Redesigning a minibinder against a DUF4919 domain-containing protein

The target is a DUF4919 domain-containing protein from Bacteroidota.

Target sequence: MKTKFLSLLVLCFISASVWAQATKNTAAIADARKRLTQIYEKDQKERSAYDAIERQYGWGAKEAQDARQKIKDMDKEHLVEVEKIISQVGGYPGKSLVGQPLDQVAFLIIQHSTDRMVHEKYLPMVTEAAQKGELDKAGVAFLTDQVKVQKKEKQIYGTQIHINNQGQKDVYPIEDEANVDQRRKQMELEPMSAYLARMGVKK

Starting binder: DEEFEKELDAVVNGAEVDADTAERLMLRLFELIKESEDVDEETKRKRRILKEKFRDYSPGEQYDEFLEAEGLLRR

This is the structural model for those sequences.
């Protein structure tokens, strides 16, 4: 009699604790979805507005300069927001947590940063997310190579293109180039030859 | 001016610069082009090099081009 009563009380406390944690997690996820939606909508709106301004006035015009500064300021603000969301939900806000297309938003804001320390800081997290199917792999391949090139190391997937001193498009050096297509396939990328053709790299 | 030409040549030849410096150099080149009736091929080459270097600081453009070239929709 007493043993059954005590076991029932323990189960009630465990159940209440699980419900409280589930409710807290649900509220955090709902908040994350709302904030990621707001970030994505503003990001797309302001970048579309910039594209229109650049087309109308030209890249060097005052109007385009002002629009680029607005984008720079927005990117810094959005990174702060994304970092808060990551802290709030305890990891990358991926497909299972926030759904598509919101699963890409945190990555997009991280990728937009011009601070290489931001890329290096978050590369492990987004790599793990992609490995778990929580984020598309192609973007992570791009960020991986971007970090490699920034560190003056050979890139892994061949995604980074530059203009050489002759003014021609060229690819940055690739680690173990003979096997690059195998690595690209693992990241759901097309063969290197198709990519280079579409990027306008002539060989 | 002499200082601009030095800085431009260094960047064209591989010197690392921050985004604000790259934009400043690009804007100066655009001003010089507007002042000239003709733009020689060397100036066009330098502009292409600077534009590509500046793209690392242009919001999302390089990433969008990558996604398009991979046959992927922008995310």
């Amino acid at each position: 009699m007493k043993t059954k009563f005590l076991s029932l009380l323990v189960l009630c406390f465990i159940s209440a604790s699980v419900w409280a944690q589930a409710t807290k997690n649900t509220a955090a996820i709902a908040d994350a979805r709302k904030r990621l939606t707001q970030i994505y909508e503003k990001d797309q709106k302001e970048r579309s507005a910039y594209d229109a301004i650049e087309r109308q006035y030209g890249w060097g015009a005052k109007e385009a300069q002002d629009a680029r500064q607005k984008i720079k300021d927005m990117d810094k603000e959005h990174l702060v927001e994304v970092e808060k969301i990551i802290s709030q939900v305890g990891g990358y806000p991926g497909k299972s947590l926030v759904g598509q297309p919101l699963d890409q938003v945190a990555f997009l804001i991280i990728q937009h940063s011009t601070d290489r320390m931001v890329h290096e800081k978050y590369l492990p997290m987004v790599t793990e997310a992609a490995q778990k199917g929580e984020l598309d792999k192609a973007g992570v391949a791009f960020l991986t190579d971007q970090v490699k090139v920034q560190k003056k190391e050979k890139q892994i997937y061949g995604t980074q293109i530059h203009i050489n001193n002759q003014g021609q498009k060229d690819v940055y050096p690739i680690e173990d180039e003979a096997n690059v297509d195998q690595r690209r396939k693992q990241m759901e990328l097309e063969p290197m030859s198709a990519y280079l053709a579409r990027m306008g790299v002539k060989k | 001016d002499e200082e601009f030409e030095k800085e431009l040549d260094a960047v064209v030849n591989g010197a690392e610069v921050d985004a604000d410096t790259a934009e400043r150099l690009m804007l100066r080149l655009f001003e010089l082009i507007k002042e000239s009736e003709d733009v020689d091929e060397e100036t066009k080459r330098k502009r292409r090099i600077l534009k590509e270097k500046f793209r690392d600081y242009s919001p999302g453009e390089q990433y969008d081009e990558f996604l398009e070239a991979e046959g992927l929709l922008r995310r």

Nothing here was measured: all structures and binding effects are computational predictions.

The binding prediction for E23Q with Y63V was a large loss, with no reliable pose. The binder's Glu23 had formed salt bridges with target Arg68 and Lys72, while its Tyr63, on helix 4, lay against Phe107, Leu108, Gln111, Gly139 and Phe142. Losing the charge, the ring or both could have been responsible.

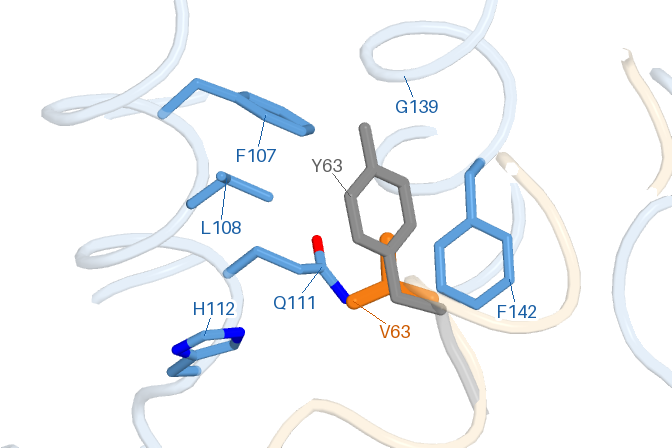
Y63V near target Phe107, Leu108, Gln111 and Phe142, with the old side chain gray, the new one orange and target residues blue. Throughout, dashed lines are the polar contacts of just the one model drawn; the text goes by what most predictions agree on, which may be fewer bonds.

Once R45S, E70Y, R74Y and R75Y were made, the predicted interaction was badly undermined, and the binder's placement became uncertain. Its Arg45 had hydrogen-bonded to the backbone of target Asn165, and its Glu70 had paired with target Arg184, a salt bridge tyrosine cannot make.

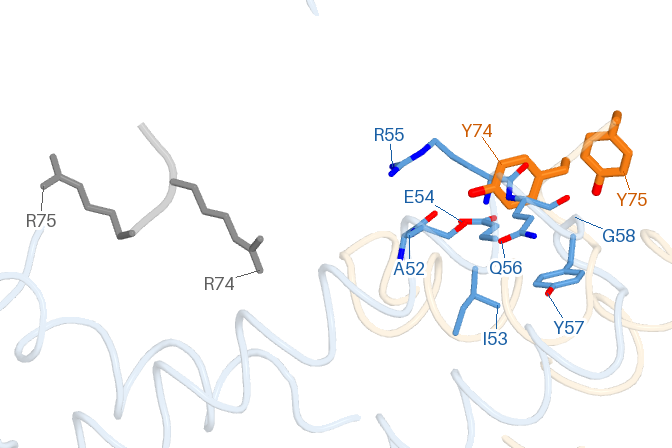
R74Y and R75Y, overlaid on the parent's pose, with target residues Asp51 to Gly58.

For R48M, E52T, F66N and E70W, predicted binding decreased, again without a dependable pose. The binder's Phe66 had rested against target Ala138, Phe142, Thr159, Leu189 and Tyr195. Polar asparagine seemed ill suited to that largely hydrophobic patch, though the Arg184 pairing was also sacrificed.

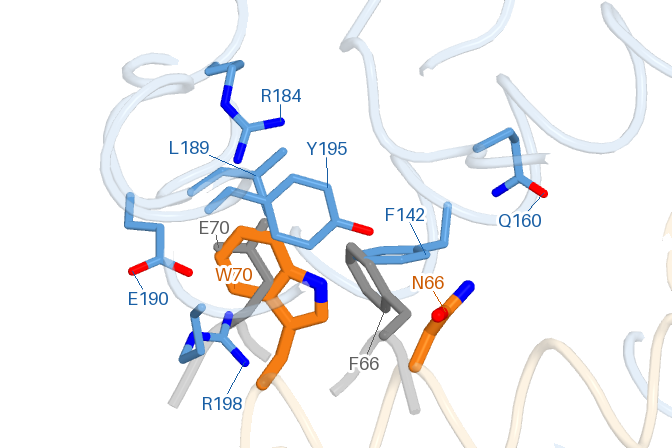
E70W and F66N near target Phe142, Arg184, Leu189 and Tyr195.

The binder bearing D20T, L27F, E52H and F66E fell far below the parent in the predictions, with no trustworthy pose. It gave up Asp20's salt bridge to target Lys72 and put a charge in place of the Phe66 ring, either of which might have hurt.

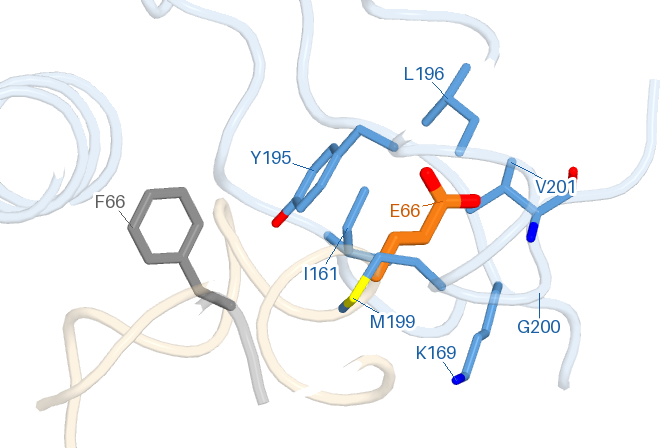
F66E, overlaid on the parent's pose, with target Ile161, Lys169, Tyr195 and Met199.

I'd call M26V, P59T and R75Q a heavy predicted loser, with the pose left unresolved. The binder's Met26 had touched target Trp59, which valine might not reach. Its Pro59 had met Ile71 and made a backbone hydrogen bond to Arg47, and threonine may have loosened that loop.

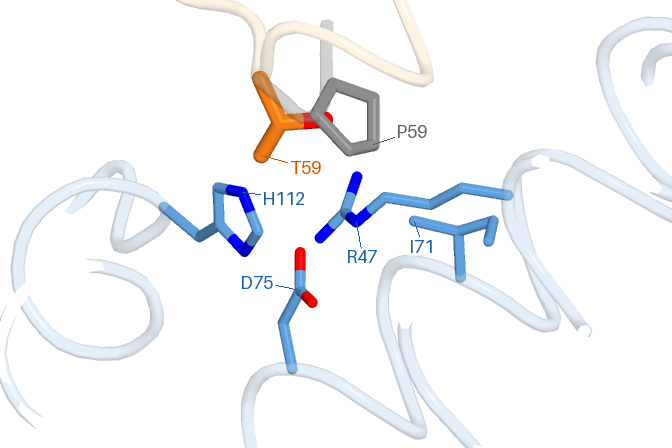
P59T, overlaid on the parent's pose, near target Arg47 and Ile71.

The computed call for R48F, I49V and R75V was essentially no change. The binder's Phe48 and Val49 only grazed target Gly167, whereas Ile49 had contacted Ile163 and Asn165. Its Val75 kept Gln104 and added Tyr40, so small gains and losses may have cancelled. The starting design remained the parent.

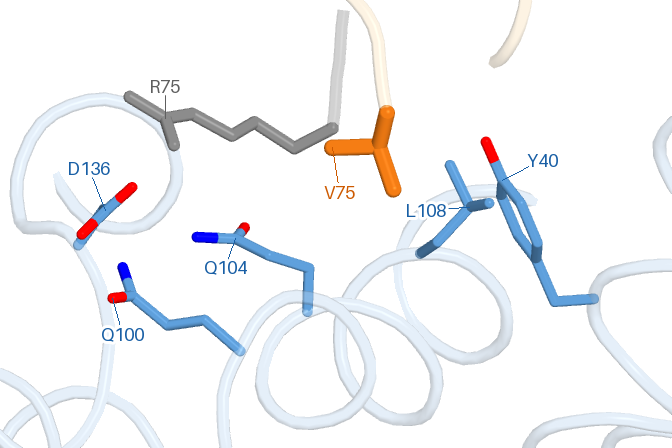
R75V near target Tyr40, Gln104 and Leu108.

With N13S, E23Y, L27H and F66S in place, the modelled interaction was severely weakened and no convincing pose emerged. The binder lost its Glu23 charge and Phe66 ring, and Leu27, which had nestled against target Trp59, Gly60 and Gln65, became more polar. No single cause could be separated.

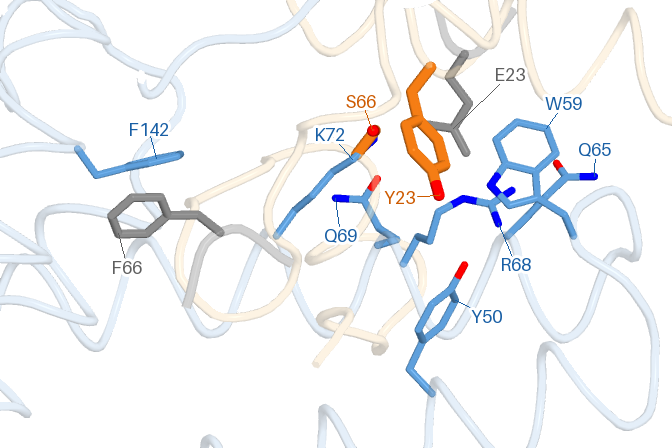
F66S and E23Y, overlaid on the parent's pose, with target Trp59, Arg68, Lys72 and Phe142.

For M26Q, D56Q and Q62R, predicted binding increased, and this variant became the parent. On binder helix 4, Gln62 had leaned on target Phe142, while the longer Arg62 hydrogen-bonded to Gln160, a possible source of the gain. The binder's Gln26 still touched Trp59, and position 56 had no stable contact before or after.

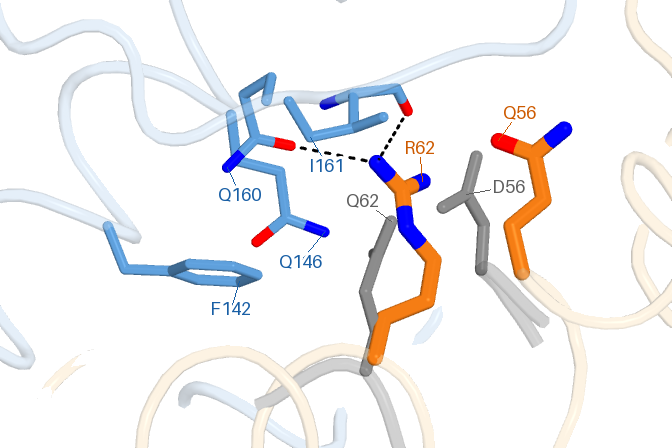
Q62R and D56Q with target Phe142, Gln146, Gln160 and Ile161.

The binder bearing E23D and G71R underperformed the parent computationally. Its shorter Asp23 held target Lys72 but lost Arg68, and its Arg71 brought a positive charge beside target Arg198, probably causing repulsion. Binder Leu27 and Phe30 also slipped off Trp59, and new contacts elsewhere apparently did not compensate.

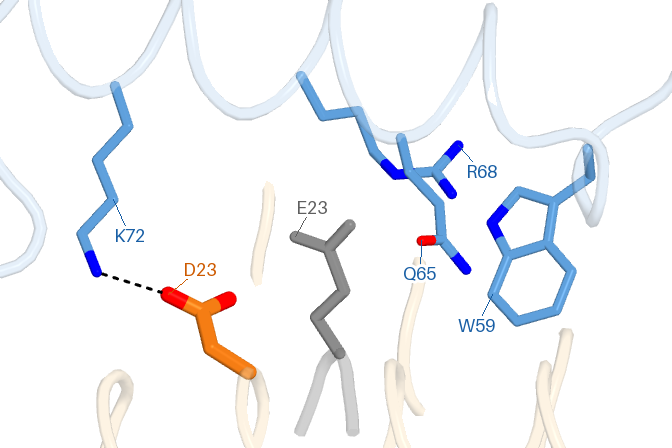
E23D near target Trp59, Arg68 and Lys72.

I'd rate L27D with Y63L a major predicted setback. The binder's Asp27 kept target Gln65 but lost Trp59, and its Leu63 retained Gln111 and Phe142 but not Phe107, Leu108 or Gly139. Glu23's bridge to target Arg68 also broke. Thinner hydrophobic packing at both sites was a likely explanation.

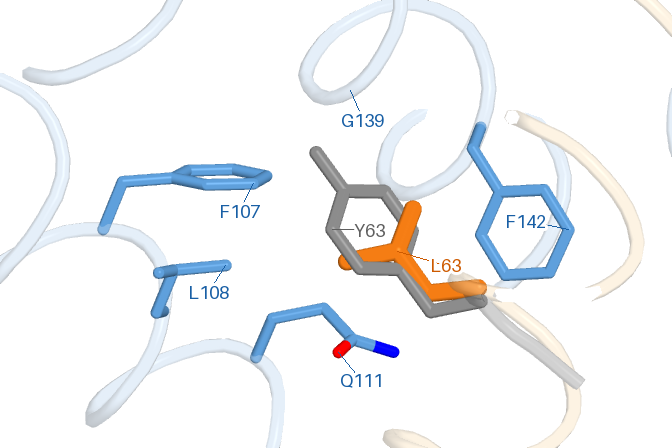
Y63L with target Phe107, Leu108, Gln111, Gly139 and Phe142.

The predicted verdict on E65V with R74H was a loss. The binder's Val65 touched target Met199 just as glutamate had, and His74 gave up only a glancing contact with Gln44. The pose shifted and binder Pro59 left Ile71, but the local contacts did little to explain why.

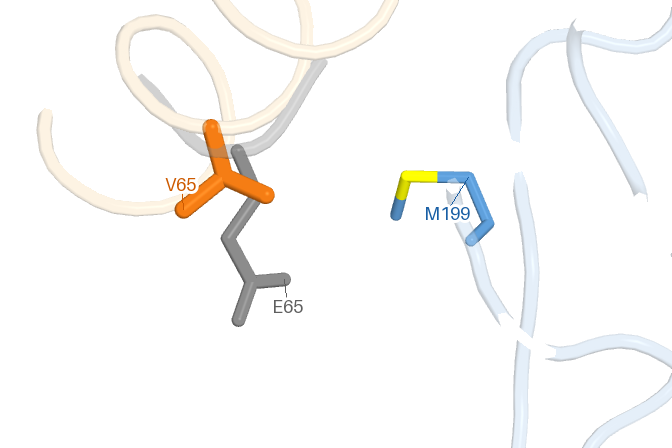
E65V beside target Met199.

Once F30L and E52L were made, the predicted interaction was strengthened, and both were carried forward. On binder helix 2, Leu30 kept target Trp59 but let go of Gly60. On helix 3, Leu52 added Gly167 to glutamate's contact with Ile163, where a nonpolar side chain plausibly fitted better. Binder Glu16 also gained a hydrogen bond to Tyr172.

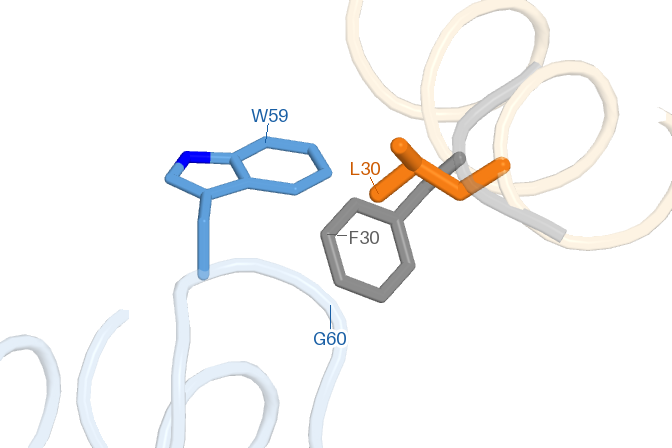
F30L near target Trp59 and Gly60.

For V12I, A15E, Q26M and E37D, computed binding rose, giving a new parent. The substituted sites hardly explained it: the binder's restored Met26 touched target Trp59 as glutamine had, Ile12 still only brushed Asn165, and the others made no lasting contact. Elsewhere, binder Gln56 reached Ile163, Ser58 hydrogen-bonded to Trp59 and Pro59 met Tyr50, perhaps outweighing losses such as Glu23's bridge to Lys72.

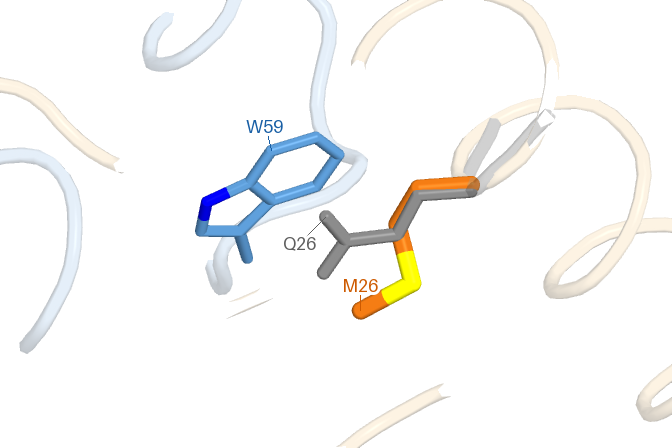
Q26M beside target Trp59.

The binder bearing E16K, E65I and R75E was predicted to do far worse than the parent. Its Lys16 lost the hydrogen bond to target Tyr172, and Glu75 made no steady contact. Its Ile65 gained Phe142 but forfeited the salt bridge glutamate had by then formed with Lys169. The pose shifted, and binder Tyr63 and Phe66 each lost some packing.

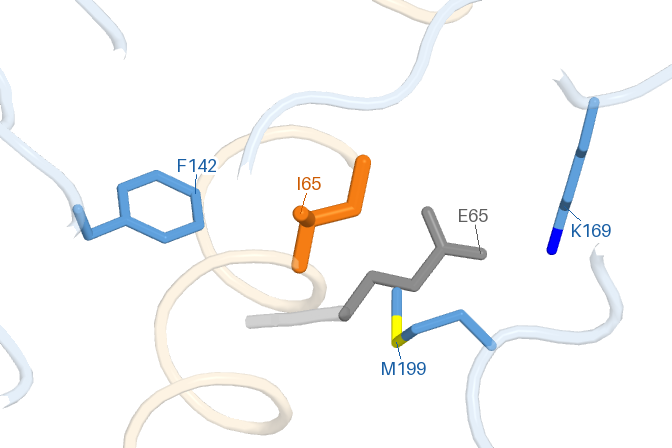
E65I with target Phe142, Lys169 and Met199.

I'd call M26L, R55F, G60L and A69V a large predicted loss, and the binder adopted a different pose. Its Leu26 still touched target Trp59, but Phe55 lost arginine's salt bridge to Glu54. Leu60 pressed against target Tyr50, Arg68 and Ile71, where glycine had made almost no contact, and Val69 lost alanine's hold on Tyr195, Arg198 and Met199. Extra bulk at these small positions may have displaced the binder.

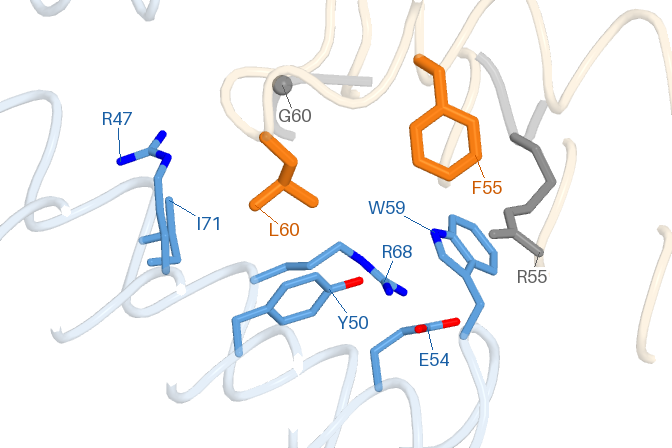
G60L and R55F with target Tyr50, Glu54, Trp59, Arg68 and Ile71.

The best design overall was the variant from V12I, A15E, Q26M and E37D, which also inherited F30L, E52L, D56Q and Q62R. It was predicted to bind far better than the start, with a confidently modelled interface.

Final binder: DEEFEKELDAVINGEEVDADTAERLMLRLLELIKESDDVDEETKRKRRILKLKFRQYSPGERYDEFLEAEGLLRR

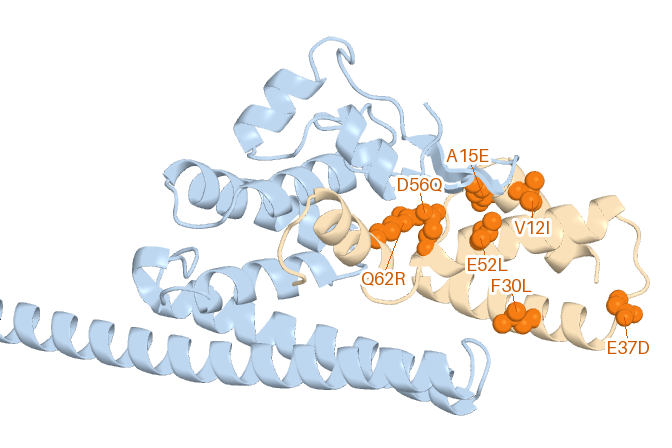
The final complex, with the target pale blue, the binder pale orange and side chains that differ from the start as orange spheres.

Substitutions always came in groups, so preferences at single positions remained inferences. The predictions favored aromatic rings on binder helix 4: Tyr63 against target Phe107, Leu108 and Phe142, and Phe66 against Phe142, Leu189 and Tyr195. They also favored binder Met26, Leu27 and Leu30 around target Trp59, Leu52 on Ile163, and Pro59 against Tyr50 and Ile71. Around this packing, the preferred designs kept complementary charges, with binder Asp20, Glu23, Arg55, Glu65 and Glu70 facing target Lys72, Arg68, Glu54, Lys169 and Arg184, respectively.

The predictions argued against smaller or polar replacements for the binder's Tyr63 and Phe66, a charge at its position 27, extra bulk at Gly60 and Ala69, a positive side chain beside target Arg198, and trading the glutamates of those salt bridges for other residues.